The target is a sodium:proton antiporter from Pseudomonadota.

Target sequence: MRRVTAALGLTGRFVRALVLSAWQTVRVIFRASTDADRAPVPAFVRVRFAPMTETGAALLGCMVSLTPGTTTLDIDMGQHELLVHVLDRADIDGLVDGIRTDFEPGLLALFGTGEGA

Starting minibinder sequence: SPESEEERRTRPFNLLFKGNPELARLWRELVKYSAKKGEDSLIVSGVLHYLAKAPVLGIPISEEEADELVAAVAEEDPELARLAKRFIKAMISQ

Predicted starting complex, target first:
Amino acid sequence: MRRVTAALGLTGRFVRALVLSAWQTVRVIFRASTDADRAPVPAFVRVRFAPMTETGAALLGCMVSLTPGTTTLDIDMGQHELLVHVLDRADIDGLVDGIRTDFEPGLLALFGTGEGA
Amino acid sequence: SPESEEERRTRPFNLLFKGNPELARLWRELVKYSAKKGEDSLIVSGVLHYLAKAPVLGIPISEEEADELVAAVAEEDPELARLAKRFIKAMISQ
Repeated sequence: MRRVTAALGLTGRFVRALVLSAWQTVRVIFRASTDADRAPVPAFVRVRFAPMTETGAALLGCMVSLTPGTTTLDIDMGQHELLVHVLDRADIDGLVDGIRTDFEPGLLALFGTGEGA
Repeated sequence: SPESEEERRTRPFNLLFKGNPELARLWRELVKYSAKKGEDSLIVSGVLHYLAKAPVLGIPISEEEADELVAAVAEEDPELARLAKRFIKAMISQ
């Protein structure tokens, strides 16, 4: 029962992220084309995630990549870290918060291993 | 053959490419080059973000959009454009 509810909620967040990601990607490309000197400052960031299966971590990486202005470059299962590139380093706190509140709860319900609890 | 530490570390990431090791290899080459250049380059950032979304969404990249991206990138970084084109060709052929 809880897995079905978590799956439906995750699907809804996925669709929302898809729409927003397409819009933000277009905006970033236009900015880079027109005025690179006023472009956001990008950053590489490592974000820790709660213990989950390889499938859960792969889906988390997908969801981060669908988030506007972010993309997952690598997944470290040994450290439970994502290597993420953000187009604007000012968005890092929002990225971390979105992972904790929007993505991790559903993924842990479906793929959590319990070691982080 | 024994799995390398790098292969083991990236095994979940290979799921994003449906277990296609050629795509995963080309992606890693693109990321490695981009990490050398991406600290100060928004064109690198745009390439990484655009190309990462295609495998995740399962939506094919339009040849017209790909040609436009590659041409724009080549104006600033021809090697990045070449790596991006190789990845796109591999994506389309799968």

All structures and binding outcomes here are computed predictions, not experimental measurements.

## Trial 1: Arg9, Leu16, Ala52

Changing the binder's arginine 9 to tyrosine, leucine 16 to asparagine and alanine 52 to valine is predicted to be unfavorable. The starting design remains the template, the best design so far, on which each trial builds. Its Arg9 forms a salt bridge with target Asp74, and its Leu16 rests against target Ala58 and Cys62. Either loss could matter, but the variant cannot be placed reliably.

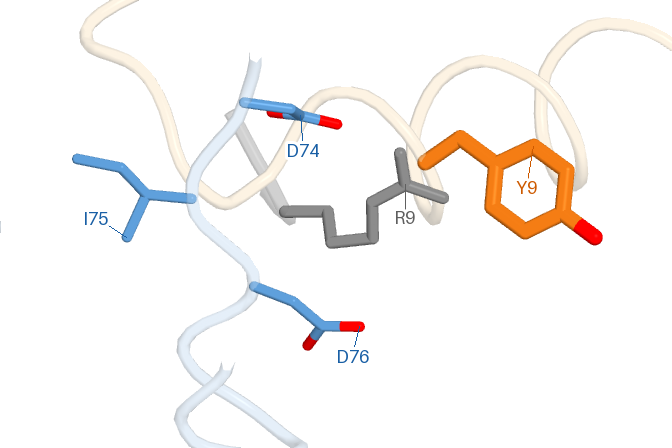
Arginine 9 to tyrosine, with the old side chain gray, the new one orange, and target Asp74, Ile75 and Asp76 blue. Each close-up shows one of several predicted models, with close polar atoms joined by dashes; only those that persist from model to model count as bonds in the text.

## Trial 2: His49

When histidine 49 to glutamine is modeled, the complex is destabilized. Binder His49 lies against target Gly69, Thr70, Thr71 and Leu87 and hydrogen-bonds to target His85. Glutamine can also hydrogen-bond, yet yields no dependable binding arrangement, suggesting that the ring's shape matters.

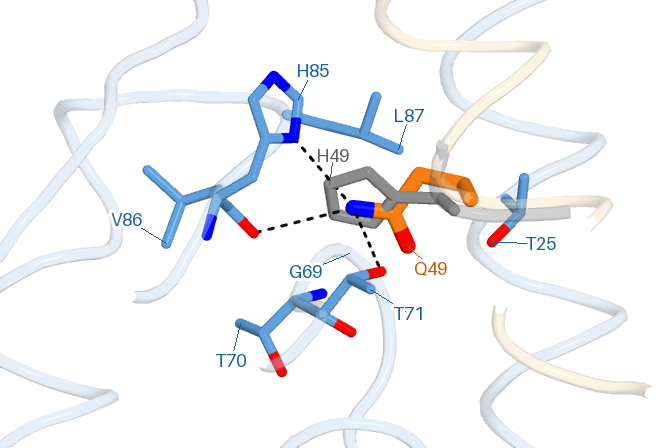
Histidine 49 to glutamine, beside target Thr70, Thr71, His85 and Leu87.

## Trial 3: Leu48

Think of leucine 48 to threonine as a downgrade to predicted binding. Binder Leu48 makes a hydrophobic contact with target Leu73. The shorter, more polar threonine probably cannot maintain it, though the variant's placement is uncertain.

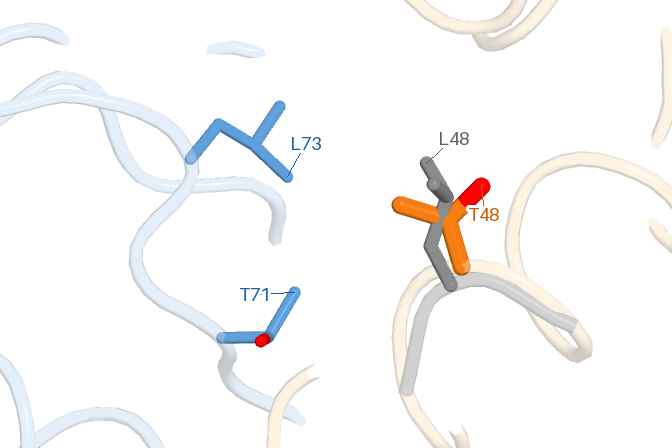
Leucine 48 to threonine, near target Thr71 and Leu73.

## Trial 4: Pro12

Our model suggests that proline 12 to arginine hinders recognition of the target. Binder Pro12 sits against target Glu54 and Met77. Arginine could in principle pair with that glutamate, but no clear complex emerges. It may be too bulky here.

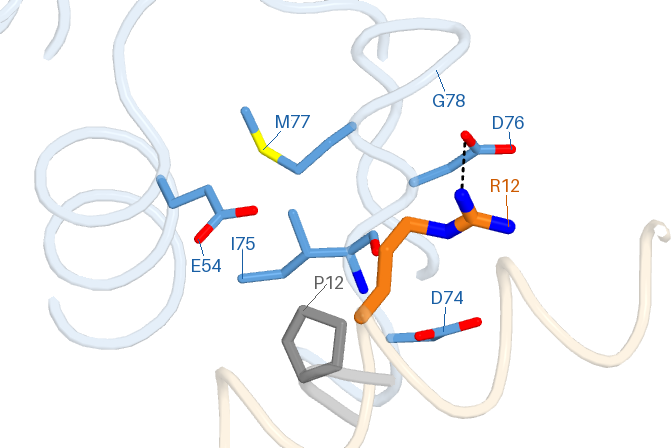
Proline 12 to arginine, with target Glu54 and Met77.

## Trial 5: Arg11, Phe13, Glu39

Together, arginine 11 to isoleucine, phenylalanine 13 to lysine and glutamate 39 to histidine are computed to be unfavorable. The binder gives up Arg11, which pairs with target Glu54, and gains a charge where Phe13 meets hydrophobic target Leu73 and Ile75. Both are plausible costs, but the replacements cannot be separated and the new geometry is unresolved.

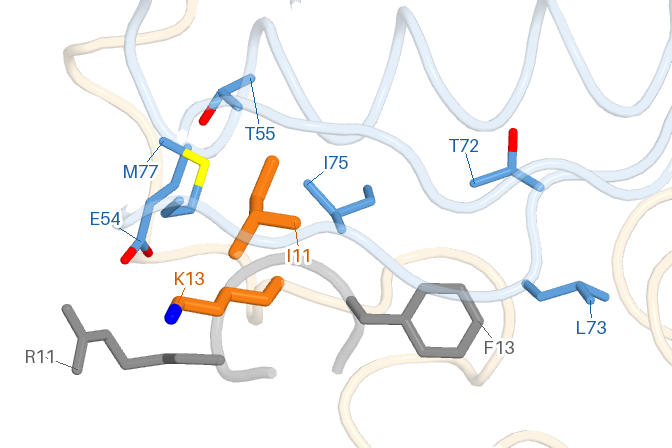
Phenylalanine 13 to lysine and arginine 11 to isoleucine, near target Glu54, Leu73 and Ile75.

## Trial 6: Leu42

When leucine 42 to alanine is modeled, the complex is about as stable as before. Binder Leu42 leans on target Pro42, whereas alanine makes no lasting contact, so that interaction appears dispensable. The template keeps leucine.

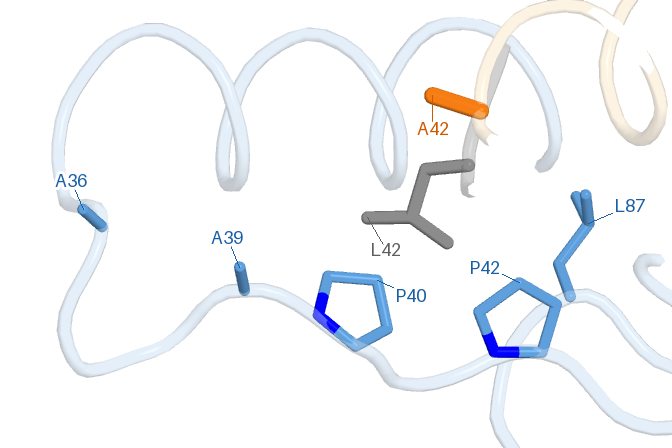
Leucine 42 to alanine, near target Pro40, Pro42 and Leu87.

## Trial 7: Leu42

Leucine 42 to proline counts as a neutral replacement for predicted binding and is not kept. The binder shifts, and its position 42 leaves target Pro42 to graze target Ile29 and Ala32. Proline often disrupts helices, but may be tolerated here at the very start of the third.

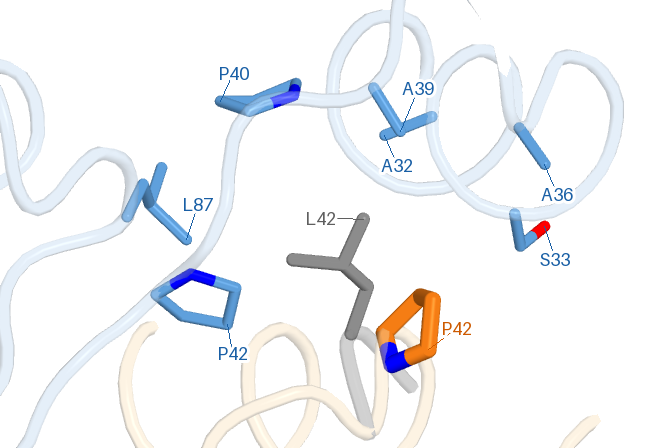
Leucine 42 to proline, with target Ala32 and Pro42.

## Trial 8: Phe13

Our model suggests that phenylalanine 13 to serine has little effect on recognition, so the template stands. The ring's packing against target Leu73 and Ile75 gives way to glancing contacts. The binder moves, losing the salt bridge from Arg11 to target Glu54, while its Leu15 reaches target Ile75 and perhaps compensates.

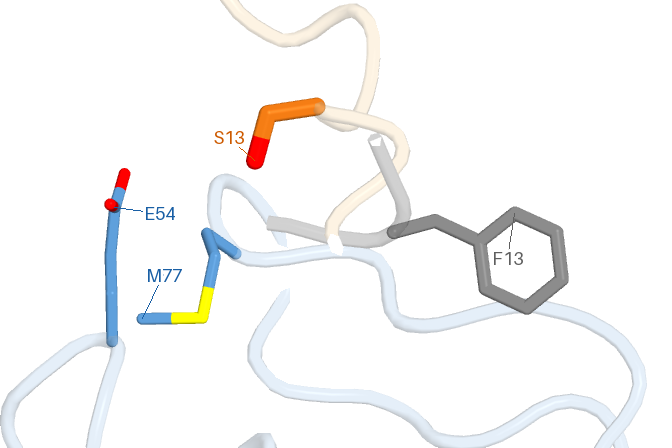
Phenylalanine 13 to serine, with target Glu54 and Met77.

## Trial 9: Thr10, Gly19, His49

For threonine 10 to serine, glycine 19 to asparagine and histidine 49 to glutamine, the prediction is unfavorable. Binder Thr10 and Gly19 have little or no target contact to lose. The variant finds no reliable placement, as with the His49 replacement alone, which could account for the result.

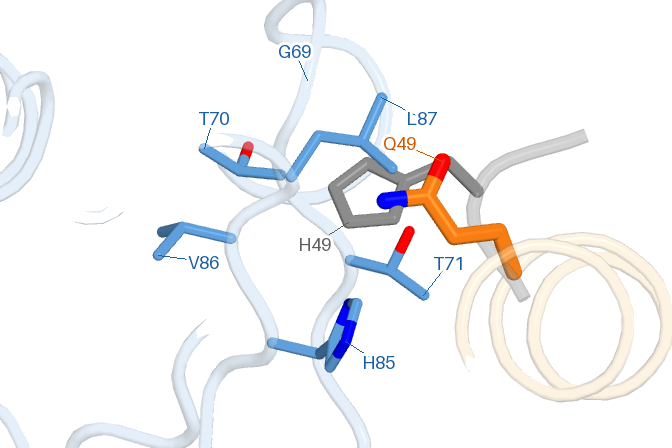
Histidine 49 to glutamine, among target Gly69, Thr70, Thr71 and His85.

## Trial 10: Gly46, Tyr50, Val56

When glycine 46 to tryptophan, tyrosine 50 to asparagine and valine 56 to alanine are modeled, the complex is destabilized. Of these binder residues, only Val56 consistently meets the target, at Cys62 and Leu66. Trimming it may cost hydrophobic contact, or the other replacements may disturb the binder's fold. Without a trustworthy structure, the cause stays open.

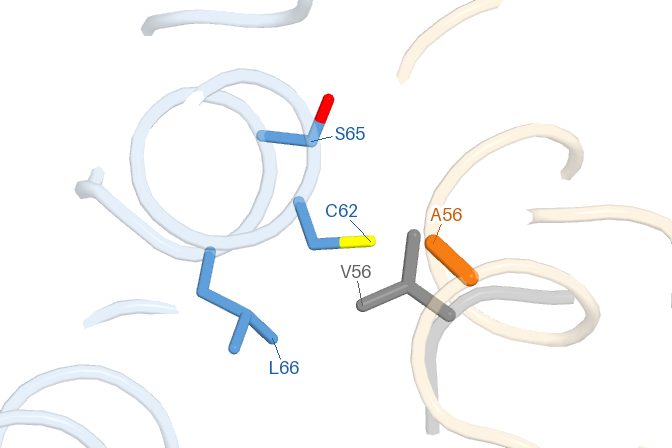
Valine 56 to alanine, beside target Cys62, Ser65 and Leu66.

## Trial 11: Glu39, Leu42, Lys53

Think of glutamate 39 to lysine, leucine 42 to glutamine and lysine 53 to arginine as roughly neutral for predicted binding. Binder Arg53 lacks the lysine's hydrogen bond to the backbone of target Ser65. The binder repositions, and new contacts from its Phe13 to target Asp76 and its Leu15 to target Glu54 and Ile75 may offset the loss. The starting design is still the template.

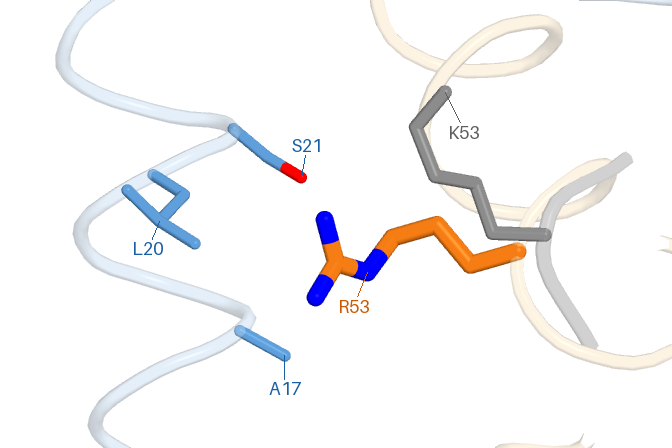
Lysine 53 to arginine, near target Ala17, Leu20 and Ser21.

## Trial 12: Ser45

Our model suggests that serine 45 to alanine enhances recognition, and it enters the template. Binder Ser45 hydrogen-bonds to target His85, while alanine only brushes target His85 and Leu87. These contacts do not explain the gain. Alanine's preference for helices, or its lower cost of burial, may contribute.

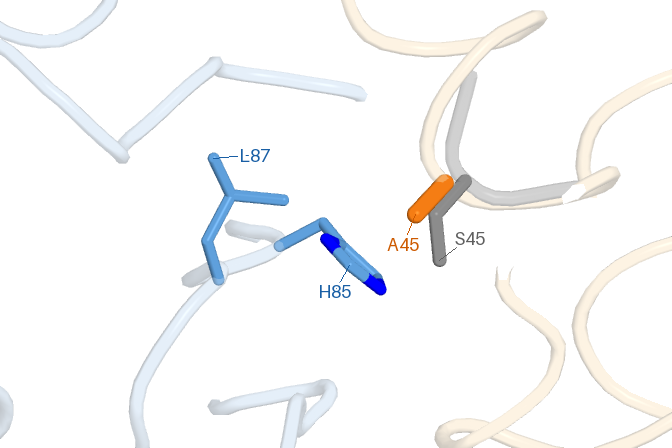
Serine 45 to alanine, beside target His85 and Leu87.

## Trial 13: Glu39

Glutamate 39 to proline is predicted to be strongly favorable and joins Ala45 in the template. Beforehand, binder Glu39 contacts target Ala43 and Phe44 and forms a salt bridge with target Arg89. Proline gives up the bridge, extends the packing to target Pro42, and hydrogen-bonds through its backbone to target His85. Binder His49 also gains a hydrogen bond to target Thr71. The rigid ring plausibly holds the binder's loop in a shape that suits this nonpolar patch.

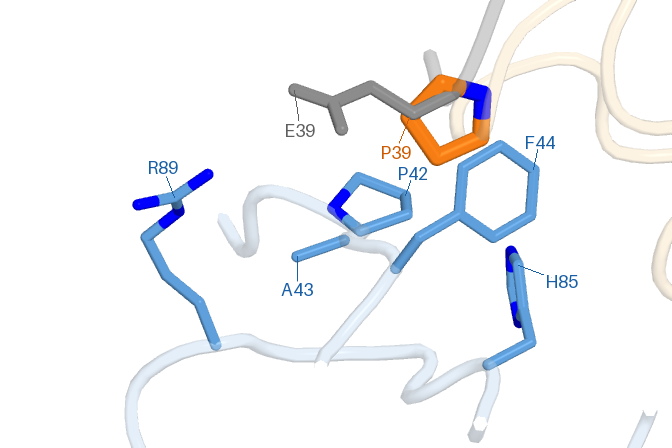
Glutamate 39 to proline, with target Pro42, Ala43, Phe44, His85 and Arg89.

## Trial 14: Arg11, Phe13, Ala45

When arginine 11 to asparagine, phenylalanine 13 to leucine and alanine 45 to isoleucine are modeled, the complex is greatly destabilized. The salt bridge to target Glu54 disappears, and binder Leu13 keeps none of the ring's contacts with target Leu73, Asp74 and Ile75. Binder Ile45 presses on target Pro42 and His85, and the binder shifts. Crowding may add to the losses, but no single cause is isolated.

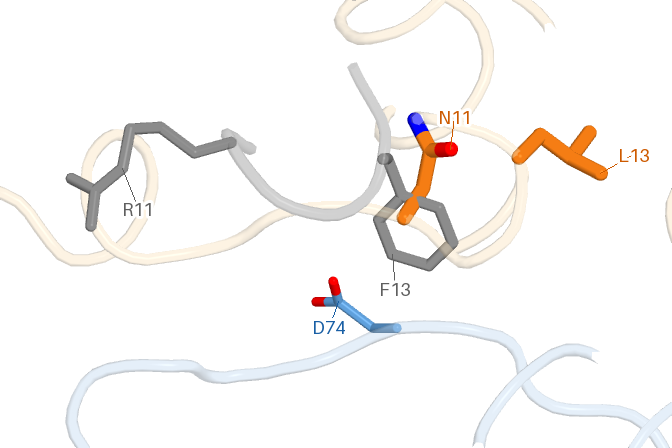
Phenylalanine 13 to leucine and arginine 11 to asparagine, with target Asp74.

## Trial 15: Pro12, Ser41, Ile43

Proline 12 to glycine, serine 41 to asparagine and isoleucine 43 to leucine amount to a neutral change in predicted binding and are not adopted. Binder Pro12 rests on target Ile75 and Met77, whereas glycine only skims the surface. Binder Leu16 gains contact with target Ile75, possibly compensating. Binder positions 41 and 43 make no sustained target contact before or after.

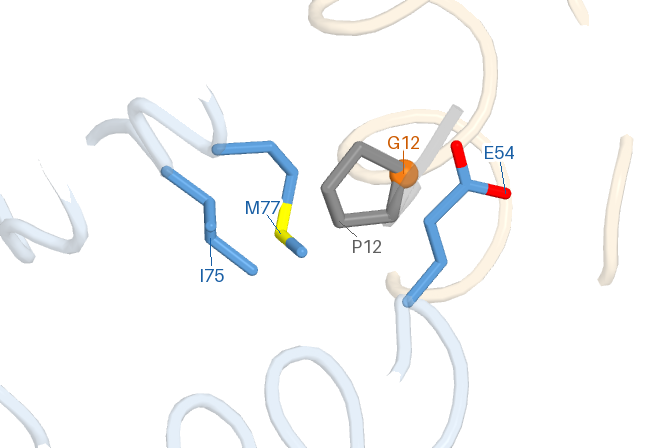
Proline 12 to glycine, near target Glu54, Ile75 and Met77.

## Trial 16: Leu42

Our model suggests that leucine 42 to glutamate hinders recognition. Binder Leu42 now only grazes target Ile29, and glutamate finds no steady partner. The binder moves, separating its Arg9 from target Asp74 and its Leu16 from target Ala58. Since uncharged replacements are tolerated here in the starting design, the negative charge is a likelier cause than the missing leucine.

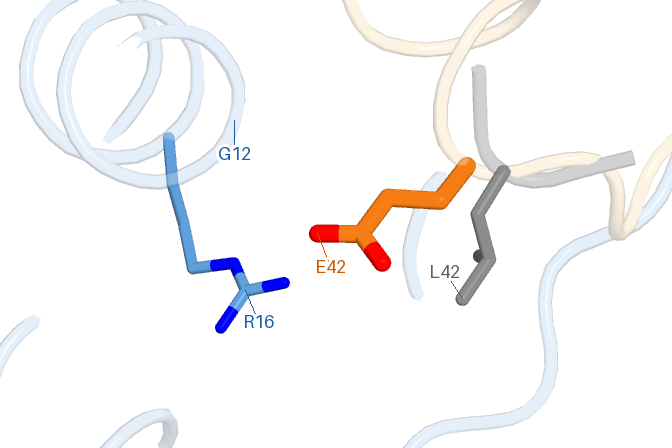
Leucine 42 to glutamate, with target Gly12 and Arg16.

## Trial 17: Arg9

Arginine 9 to valine is computed to be strongly unfavorable. Binder Arg9 forms salt bridges with target Asp74 and Asp76, despite the like charge of target Arg46 nearby. Valine instead meets target Phe44 and Leu83 in a shifted complex that also lacks the bridge from binder Arg11 to target Glu54. The arginine probably helps orient the first helix in this template.

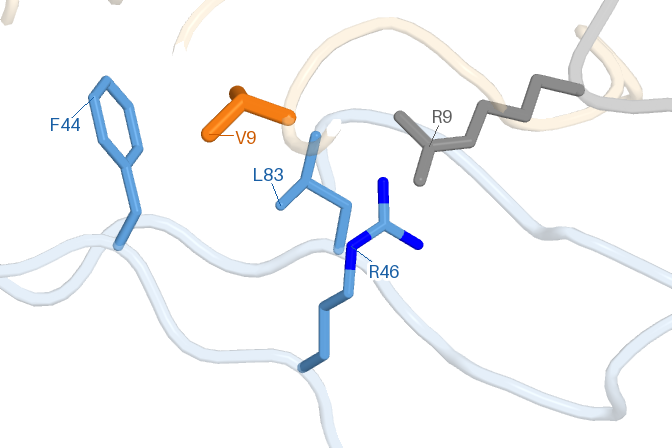
Arginine 9 to valine, with target Phe44, Arg46 and Leu83.

## Trial 18: Pro39, Lys53, Ile59

When proline 39 to aspartate, lysine 53 to alanine and isoleucine 59 to asparagine are modeled, the complex is severely destabilized. The binder loses the proline beside target Phe44, the lysine that hydrogen-bonds to the backbone of target Ser65 and Thr70, and the isoleucine against target Phe14. No convincing arrangement remains, and any of these losses could contribute.

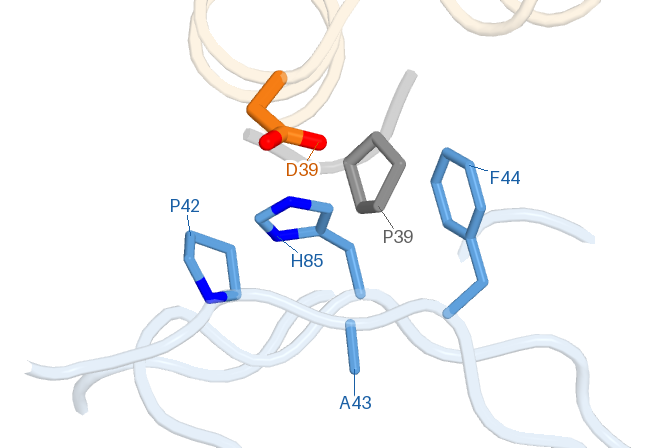
Proline 39 to aspartate, beside target Pro42, Ala43, Phe44 and His85.

## Trial 19: Pro12, Ser41, Ala52

Think of proline 12 to glycine, serine 41 to asparagine and alanine 52 to methionine as an upgrade to predicted binding. All three enter the template. Binder Met52 settles against target Thr71, which alanine scarcely reaches, while binder Gly12 makes only light contacts and Asn41 no lasting ones. Binder Trp27 takes over from Phe13 against target Leu73, and binder Arg9 loses its bridge to target Asp74. Comparison with trial 15 points to methionine filling spare room, although that trial also changes position 43.

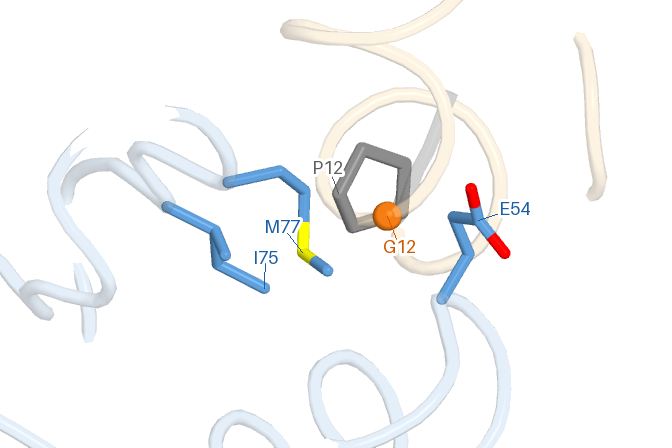
Proline 12 to glycine, with target Glu54, Ile75 and Met77.

## What the target wants

The best design comes from trial 19 and is predicted to bind far better than the start. It carries proline 12 to glycine, glutamate 39 to proline, serine 41 to asparagine, serine 45 to alanine and alanine 52 to methionine.

Final sequence: SPESEEERRTRGFNLLFKGNPELARLWRELVKYSAKKGPDNLIVAGVLHYLMKAPVLGIPISEEEADELVAAVAEEDPELARLAKRFIKAMISQ

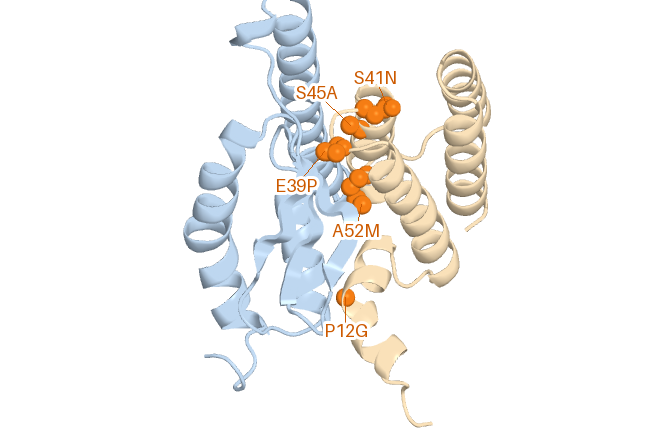
The whole final complex, with the target pale blue, the binder pale orange, and side chains that differ from the start as orange spheres.

The predictions favor proline at binder position 39, against target Ala43 and Phe44, and histidine at binder position 49, hydrogen-bonded to target Thr71 and His85. Along the binder's third helix, they prefer alanine to serine at 45, leucine to threonine at 48, and probably a long nonpolar side chain at 52. Binder Lys53 bonds to the target backbone and binder Leu57 covers target Phe14 and Leu66, though neither is tested alone.

The modeled interface also pairs binder Arg11 and Arg28 with target Glu54 and Asp74, respectively, and sets the hydrophobic binder residues Trp27 and Val31 against target Leu73. Arginine is favored over valine at binder position 9, even though its bridge to target Asp74 is absent from the final complex.

Binder positions 12, 13 and 42 tolerate smaller residues in the templates tried. The predictions argue against arginine at 12, a negative charge at 42, and exchanging the histidine ring at 49 for glutamine.